Minibinder variants against GABARAPL2

The target was gamma-aminobutyric acid receptor-associated protein-like 2 (GABARAPL2).

Target sequence: MKWMFKEDHSLEHRCVESAKIRNKYPDRVPVIVEKVSGSQIVDIDKRKYLVPSDITVAQFMWIIRKRIQLPSEKAIFLFVDKTVPQSSLTMGQLYEKEKDEDGFLYVAYSGENTFGY

Starting binder: PLEGLSPHERRIYRRMERFDRRFNRAFAVLRRRDRARMPEAAVSIDAAIPIYHVIMRFERRMRRRLAQ

Co-folded model of the target and the binder:
């Protein structure tokens, strides 16, 4: 997948930014949320999030759905490293397991339940 | 959707619909606040977490009542 956040910022800048966030907010994790390329779903208006490490993936997914303003009948699927994360994990557990080399956790969303890219 | 429902079930679904509209308004306020911030500033989701818990407890209670 092509991440616009990585296209807009160098690896060095992303590392510095994530380290600043982690130092200032040690009980939170920095998360990037972007639409899967080619998905028909609406783009999210903001991509960089401070997420409490003690909330579950299920809670985070629910909040992101509300932010995208989807009608209640529309499905949304979240992916980390091309897979669906366990909804019972905390965001802190997910972050430590799946964070990128730049210190951000990358979460893709789609209207389809498959990661086709 | 409401067809074939008992008066009890219909009342429960109506309460859920009204509650749903209230929380959608609360999230609209949060989105407006976040849009007023600088484009590259990280968005904190802290304010949405208490709202999530209230909604989940209400929905859980309503679903239990539908099963009665």
């Amino acid at each position: 997948m092509k991440w616009m956040f990585k296209e807009d910022h160098s690896l060095e800048h992303r590392c510095v930014e994530s380290a600043k966030i982690r130092n200032k907010y040690p009980d939170r994790v920095p998360v990037i949320v972007e639409k899967v390329s080619g998905s028909q779903i609406v783009d999210i208006d903001k991509r960089k999030y401070l997420v409490p490490s003690d909330i579950t993936v299920a809670q985070f997914m629910w909040i992101i759905r509300k932010r995208i303003q989807l009608p209640s009948e529309k499905a949304i699927f979240l992916f980390v490293d091309k897979t669906v994360p366990q909804s019972s994990l905390t965001m802190g557990q997910l972050y430590e397991k799946e964070k990128d080399e730049d210190g951000f956790l990358y979460v893709a969303y789609s209207g389809e339940n498959t990661f086709g890219y | 959707p409401l067809e074939g429902l008992s008066p009890h079930e219909r009342r429960i679904y109506r309460r859920m619909e009204r509650f749903d509209r209230r929380f959608n308004r609360a999230f609209a306020v949060l989105r407006r606040r976040d849009r007023a911030r600088m484009p590259e500033a990280a968005v904190s989701i802290d304010a949405a977490i208490p709202i999530y818990h209230v909604i989940m407890r209400f929905e859980r209670r309503m679903r239990r009542r539908l099963a009665q």

All structures and binding effects here were computed rather than measured, so they may be mistaken.

1. In the binder's first helix, p.Phe23Ala was predicted to impair binding severely. Phe23 had no consistent target contact, yet the variant could not be placed reliably. The contacts did not explain this, though the ring may have supported the binder's own fold.

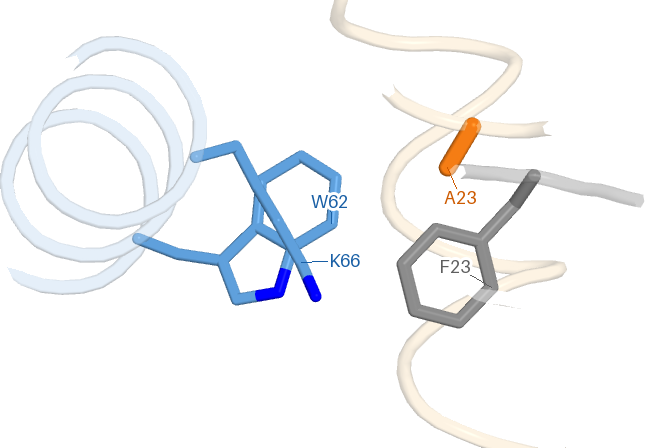
The p.Phe23Ala swap, with the old side chain in gray, the new one in orange and target Trp62 and Lys66 in blue. Only one of the repeated predictions is pictured each time, with dashes for its possible hydrogen bonds; only those that persist from model to model count as bonds in the text.

2. The combination p.Phe27Asp + p.Met38Tyr + p.Ser44Met gave a large predicted loss. In the first helix, Phe27 had rested against target Trp62 and Lys66, while loop residues Met38 and Ser44 had only grazed target Lys46 and Leu50, respectively. No dependable complex emerged. Replacing a packed ring with a charge was a plausible cause, but the swaps were not separated.

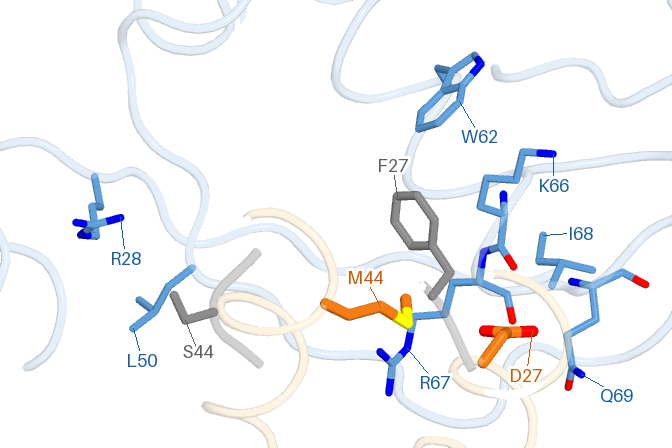
The p.Phe27Asp + p.Ser44Met swaps laid onto the incumbent's pose, with target residues including Leu50, Trp62 and Lys66.

3. Predicted binding was sharply reduced by p.Glu40Ser + p.Ile45Asn + p.Ala48Ser. In the loop, Glu40 had formed a salt bridge with target Arg47, and Ile45 had nestled among target Tyr49, Val51, Pro52 and Ile63. Ala48, in the second helix, had also met target Ile63. The variant had no reliable placement, perhaps because polar groups suited that hydrophobic patch poorly, although no single swap could be blamed.

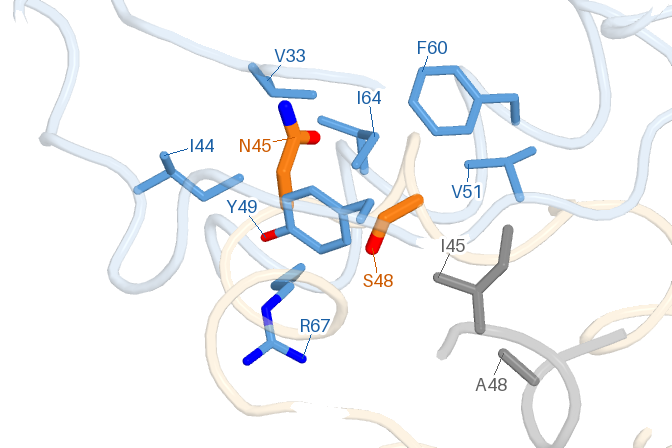
The p.Ile45Asn + p.Ala48Ser swaps laid onto the incumbent's pose, with target residues including Tyr49, Val51 and Phe60.

4. The loop swap p.Ala41Asn was predicted to be deleterious. Ala41 had only brushed target Lys48, and with asparagine the binding mode became uncertain. So faint a contact offered little explanation.

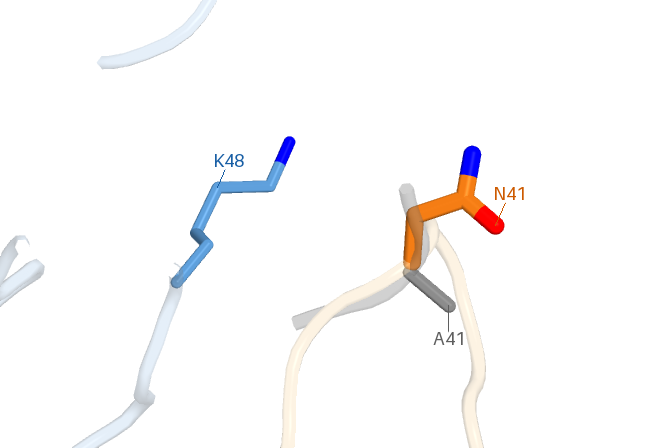
The p.Ala41Asn swap with target Lys48.

5. Also in the loop, p.Pro39Glu was strongly disfavored by the calculation. Pro39 had made marginal contact with target Lys46, and the variant found no convincing position. Proline restricts the backbone, so its value may have lain in shaping the loop.

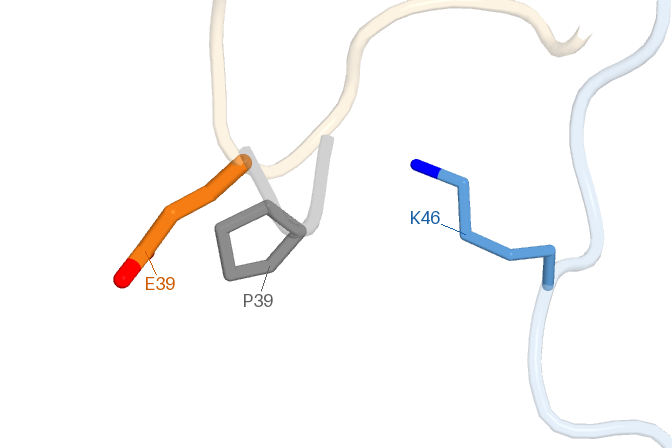
The p.Pro39Glu swap with target Lys46.

6. The swap p.Phe23Val was predicted to improve binding, and the variant became the incumbent. Unlike phenylalanine, valine lightly touched target Trp62 and Lys66. Binder Asp34 gained a backbone hydrogen bond to target Lys46, while binder Met56 came off target Trp62. Given the alanine result, a medium-sized hydrophobic side chain may have fitted this spot best.

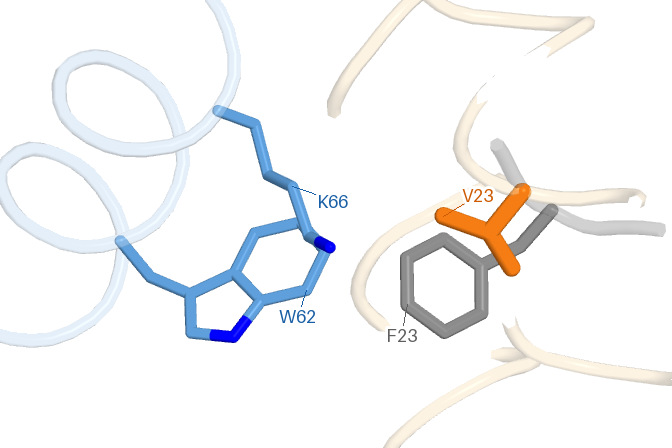
The p.Phe23Val swap with target Trp62 and Lys66.

7. With p.Val43Gly, predicted binding was greatly reduced. Val43 had leaned on target Lys46 and Tyr49 while pairing its backbone with target Lys48 and Leu50, like an added strand. The variant could not be positioned with confidence. Glycine can make the same backbone bonds, so lost packing and extra flexibility were the likelier causes.

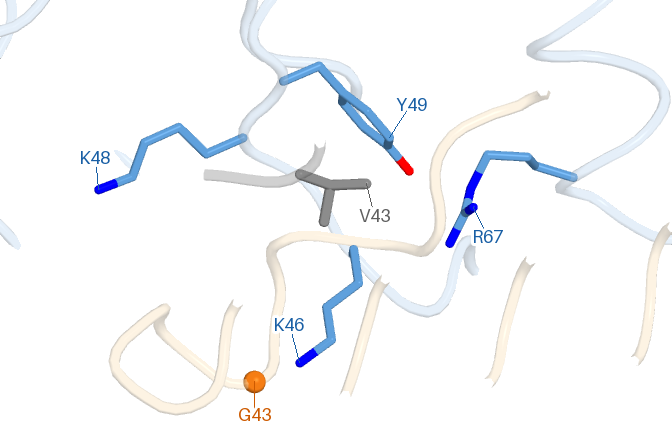
The p.Val43Gly swap laid onto the incumbent's pose, with target Lys46, Lys48, Tyr49 and Arg67.

8. The loop swap p.Met38Gly brought a predicted gain and was carried forward. Methionine had skimmed target Lys46, whereas Gly38 hydrogen-bonded to it through the backbone. Glycine tolerates backbone angles that strain other residues, which may have let the loop turn more comfortably.

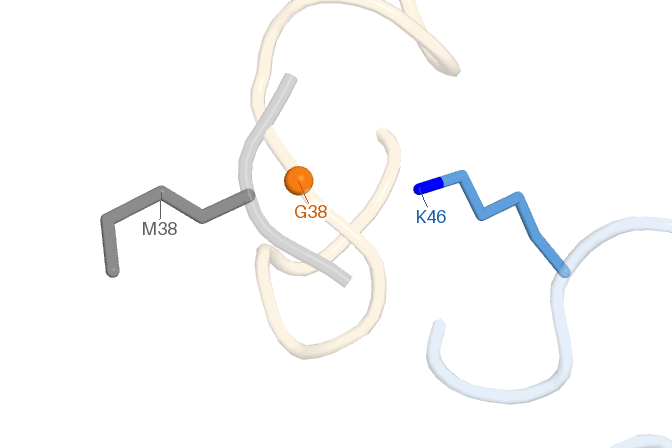
The p.Met38Gly swap with target Lys46.

9. Together, p.Arg31Lys + p.Tyr52Thr + p.Ile55Phe were favored by the calculation and joined the incumbent. In the first helix, Arg31 had hydrogen-bonded to the backbone of target Lys66 and lain against target Arg67 and Gln69. Lys31 bonded to the backbone of target Arg67 instead, lying against that residue and target Asp45. In the second helix, Tyr52 had covered target Gln59 and Trp62, whereas Thr52 hydrogen-bonded to the former and contacted target Trp62 and Ile63. Phe55, like isoleucine, sat against target Trp62. Binder Val23 and Phe27 also packed more extensively, but no single swap could take the credit.

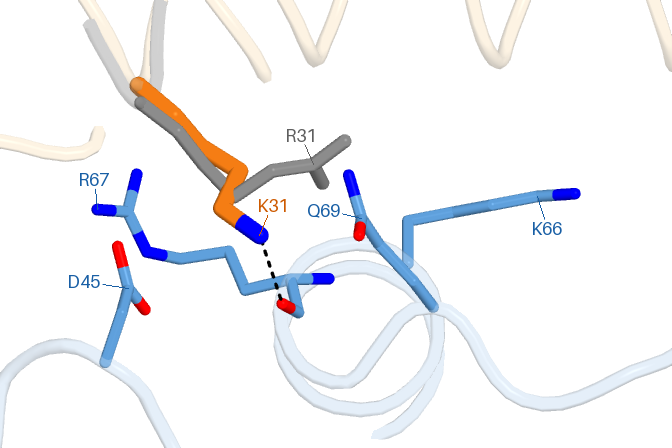
The p.Arg31Lys swap with target Asp45, Lys66, Arg67 and Gln69.

10. The swap p.Phe27Trp was predicted to be strongly deleterious. Phe27 had fitted among target Trp62, Ile63, Lys66 and Arg67, of which tryptophan kept only Ile63 and Lys66. New contact between binder Val43 and target Arg67 did not compensate. The larger ring probably matched this recess less well.

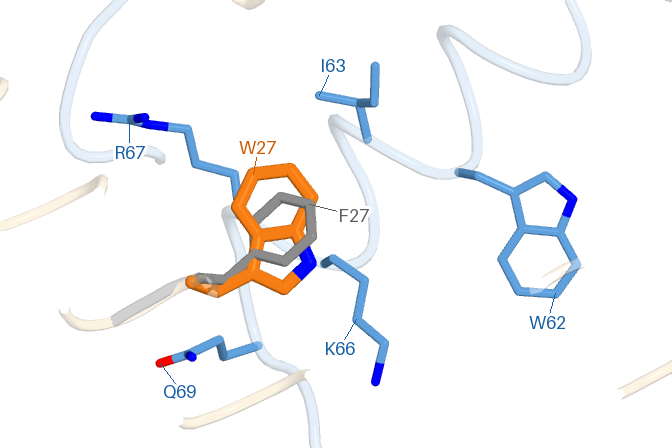
The p.Phe27Trp swap with target Trp62, Ile63, Lys66, Arg67 and Gln69.

11. For p.Lys31Thr, the result was a predicted loss. Threonine scarcely reached target Asp45 and Arg67 and lacked lysine's hydrogen bond to the latter's backbone. Binder Phe27 also lost target Arg67, although binder Asp34 and Arg35 picked up contacts. The position seemed to need the reach of lysine or arginine.

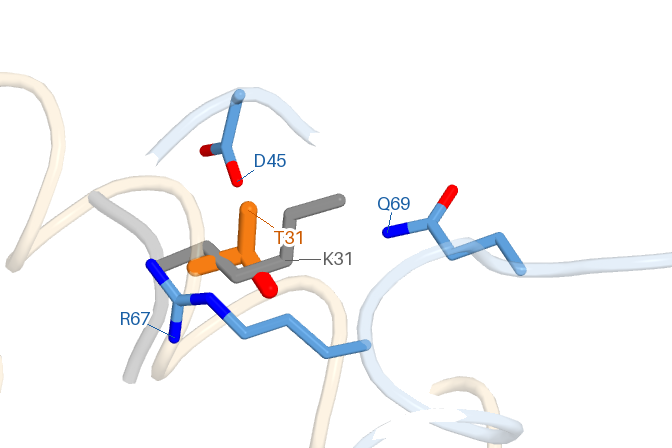
The p.Lys31Thr swap with target Asp45, Arg67 and Gln69.

12. On its own, p.Phe27Asp was predicted to impair binding heavily. The ring's packing against the target helix gave way to no trustworthy arrangement. An acid might look attractive beside target Lys66 and Arg67, but their hydrocarbon stems, with target Trp62 and Ile63, apparently called for a nonpolar partner.

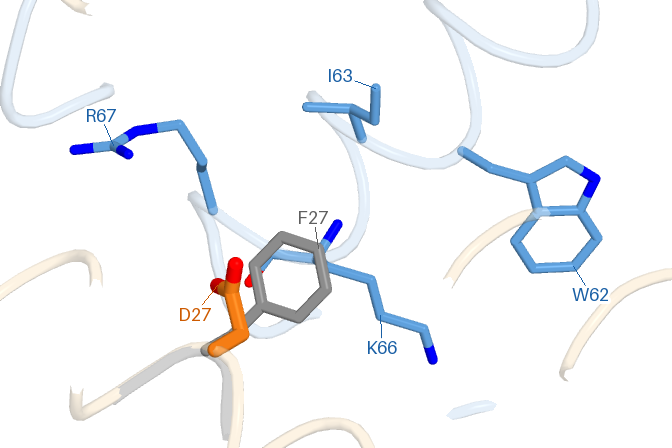
The p.Phe27Asp swap with target Trp62, Ile63, Lys66 and Arg67.

13. The swap p.Gly38Ser produced a large predicted loss. The backbone bond to target Lys46 disappeared, and serine made no lasting contact. The binder shifted, losing the packing of its Lys31 against target Asp45 and its Ala42 against target Leu50. Even a small side chain may have disturbed the turn.

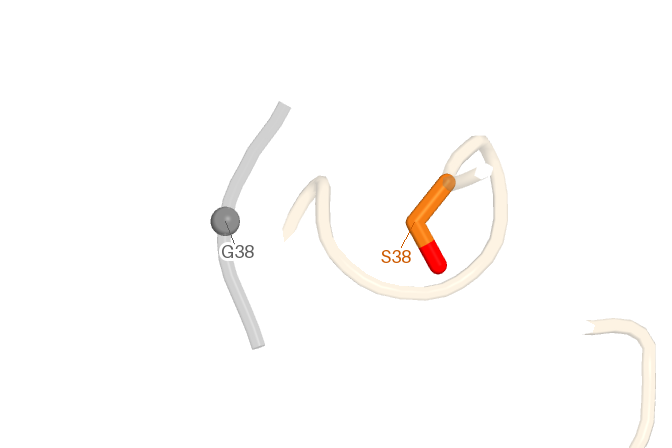
The p.Gly38Ser swap, with the old binder laid onto the new pose.

14. At the same position, p.Gly38Leu was heavily disfavored by the calculation. Leucine kept the backbone bond to target Lys46, and binder Met56 regained target Trp62, so the contacts did not account for the result. Glycine's advantage over methionine, serine and leucine suggested a conformational preference.

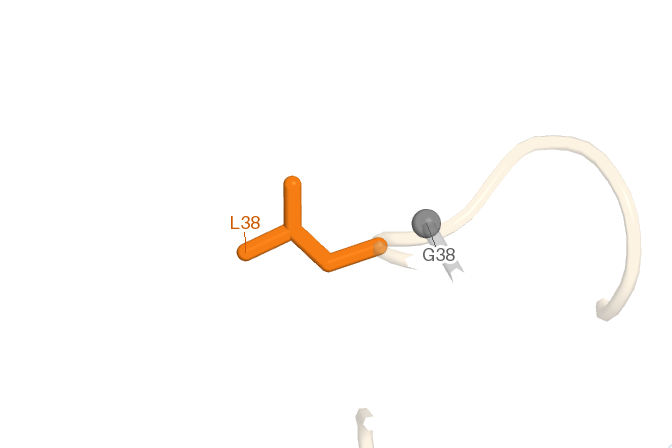
The p.Gly38Leu swap in close-up.

15. In the second helix, p.Ile51Thr left predicted binding much reduced. Ile51 had pressed against target Trp62, but the smaller, more polar threonine held no stable contact, probably leaving the indole less covered. Binder Thr52 also traded its hydrogen bond to target Gln59 for packing, and binder Lys31 lost target Asp45.

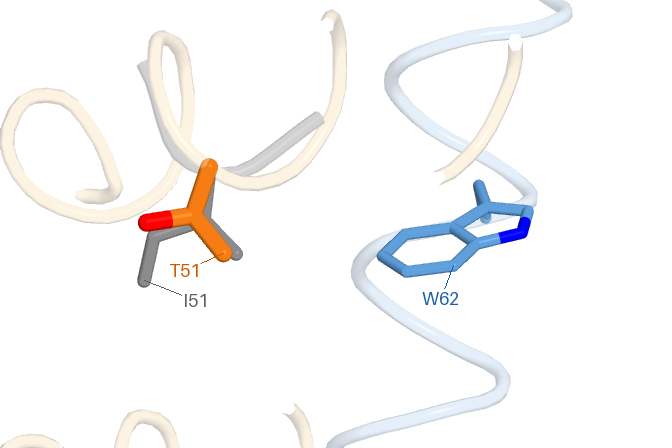
The p.Ile51Thr swap with target Trp62.

16. The reversion p.Thr52Tyr was predicted to be beneficial and entered the incumbent. Tyrosine gave up threonine's hydrogen bond and its contact with target Ile63, lying against target Gln59 and Trp62, where a broad ring may have fitted better. Binder Ile45 gained a backbone bond to target Leu50, while binder Ile51 and Met56 lost target Trp62 and Gln59, respectively. The predicted gain in step 9 therefore probably came from one or both of the other swaps.

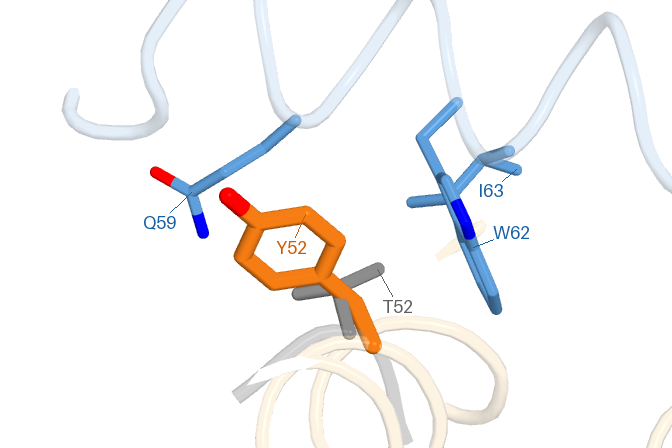
The p.Thr52Tyr swap with target Gln59, Trp62 and Ile63.

17. Late in the first helix, p.Arg35Glu was predicted to be neutral and was not kept. Arginine had just grazed target Lys46. Glutamate put a like charge near target Asp45, and binder Lys31 lost a hydrogen bond to target Gln69. Solvent exposure may have softened the repulsion.

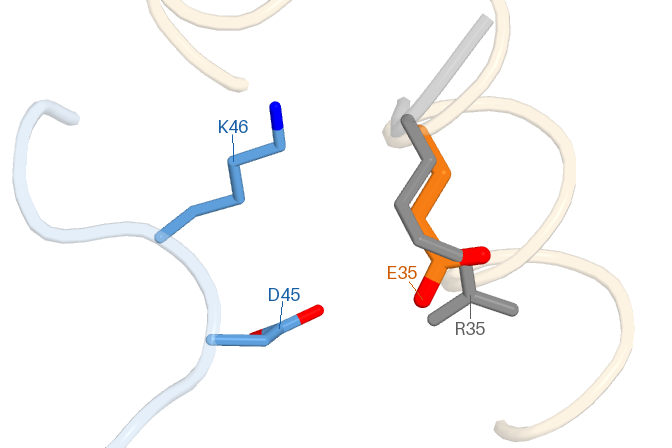
The p.Arg35Glu swap with target Asp45 and Lys46.

18. With the loop swap p.Ala42Trp, predicted binding was essentially unchanged, and the incumbent stayed. Alanine had touched target Lys48 and Leu50, and tryptophan added target Glu17, Ile21, Pro30, Tyr49 and Phe104. However, binder Ile45 lost its backbone bond to target Leu50, so poorer strand pairing may have offset the extra packing.

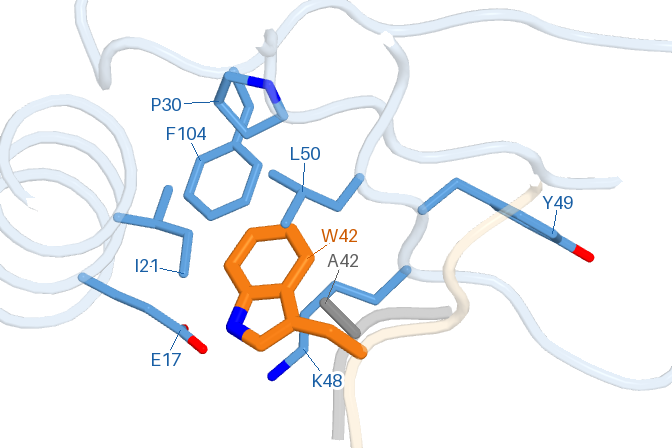
The p.Ala42Trp swap with target residues including Ile21, Pro30, Lys48, Leu50 and Phe104.

19. In the first helix, p.Ala28Thr gave no clear predicted gain or loss and was not retained. Threonine turned a glancing contact with target Gln69 into a hydrogen bond, while binder Asn24 lost its bond to target Lys66. The changes may have cancelled out.

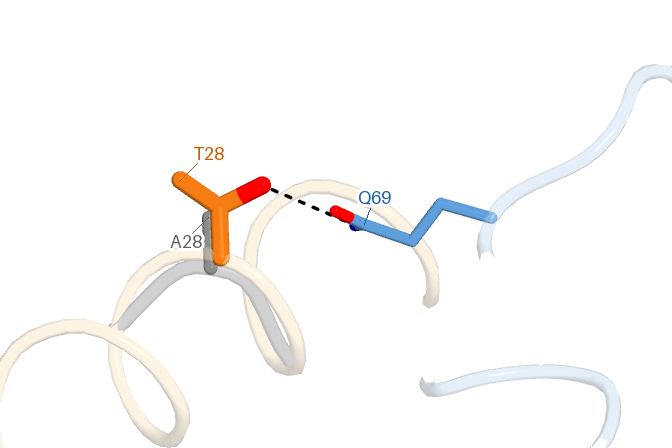
The p.Ala28Thr swap with target Gln69.

The best design overall was the incumbent from step 16, carrying p.Phe23Val + p.Arg31Lys + p.Met38Gly + p.Ile55Phe. Its predicted binding was greatly improved over the start, and its interface was modelled with confidence.

Final binder: PLEGLSPHERRIYRRMERFDRRVNRAFAVLKRRDRARGPEAAVSIDAAIPIYHVFMRFERRMRRRLAQ

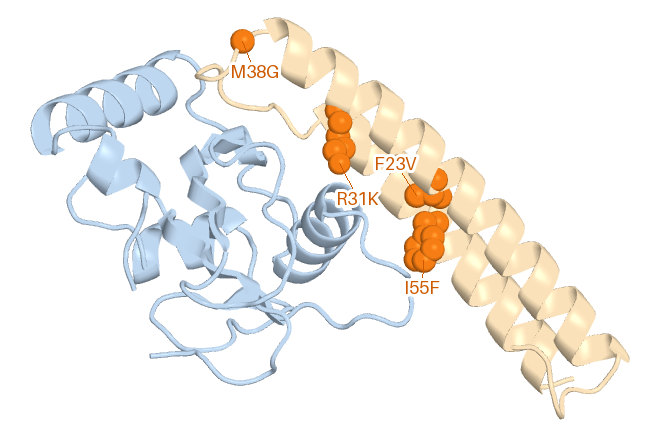
The whole final complex, with the target in pale blue, the binder in pale orange and side chains that differ from the start as orange spheres.

The predictions favored a binder loop that paired with the target strand at Lys48 and Leu50, with hydrophobic binder Val43 and Ile45 packed around target Tyr49. In that loop they preferred Gly38, Pro39 and Ala41, possibly for their effect on its shape. Against the target helix from Gln59 to Arg67, they favored a binder with phenylalanine at 27, a medium hydrophobic residue at 23, a long basic one at 31 and tyrosine at 52, while a nonpolar residue at 55 helped cover target Trp62. Binder Asp20, Asp34 and Asp46 formed modelled salt bridges with target Lys66, Arg67 and Arg28, respectively, but were never varied.

The calculation disfavored a charge or a larger ring at binder position 27, every side chain tried at 38, alanine at 23, glycine at 43 and threonine at 31 or 51. Polar residues at 45 and 48 were also disfavored, though only tried within a combined swap. Extra bulk at 42, a new hydrogen bond at 28 and a charge reversal at 35 were tolerated without predicted benefit.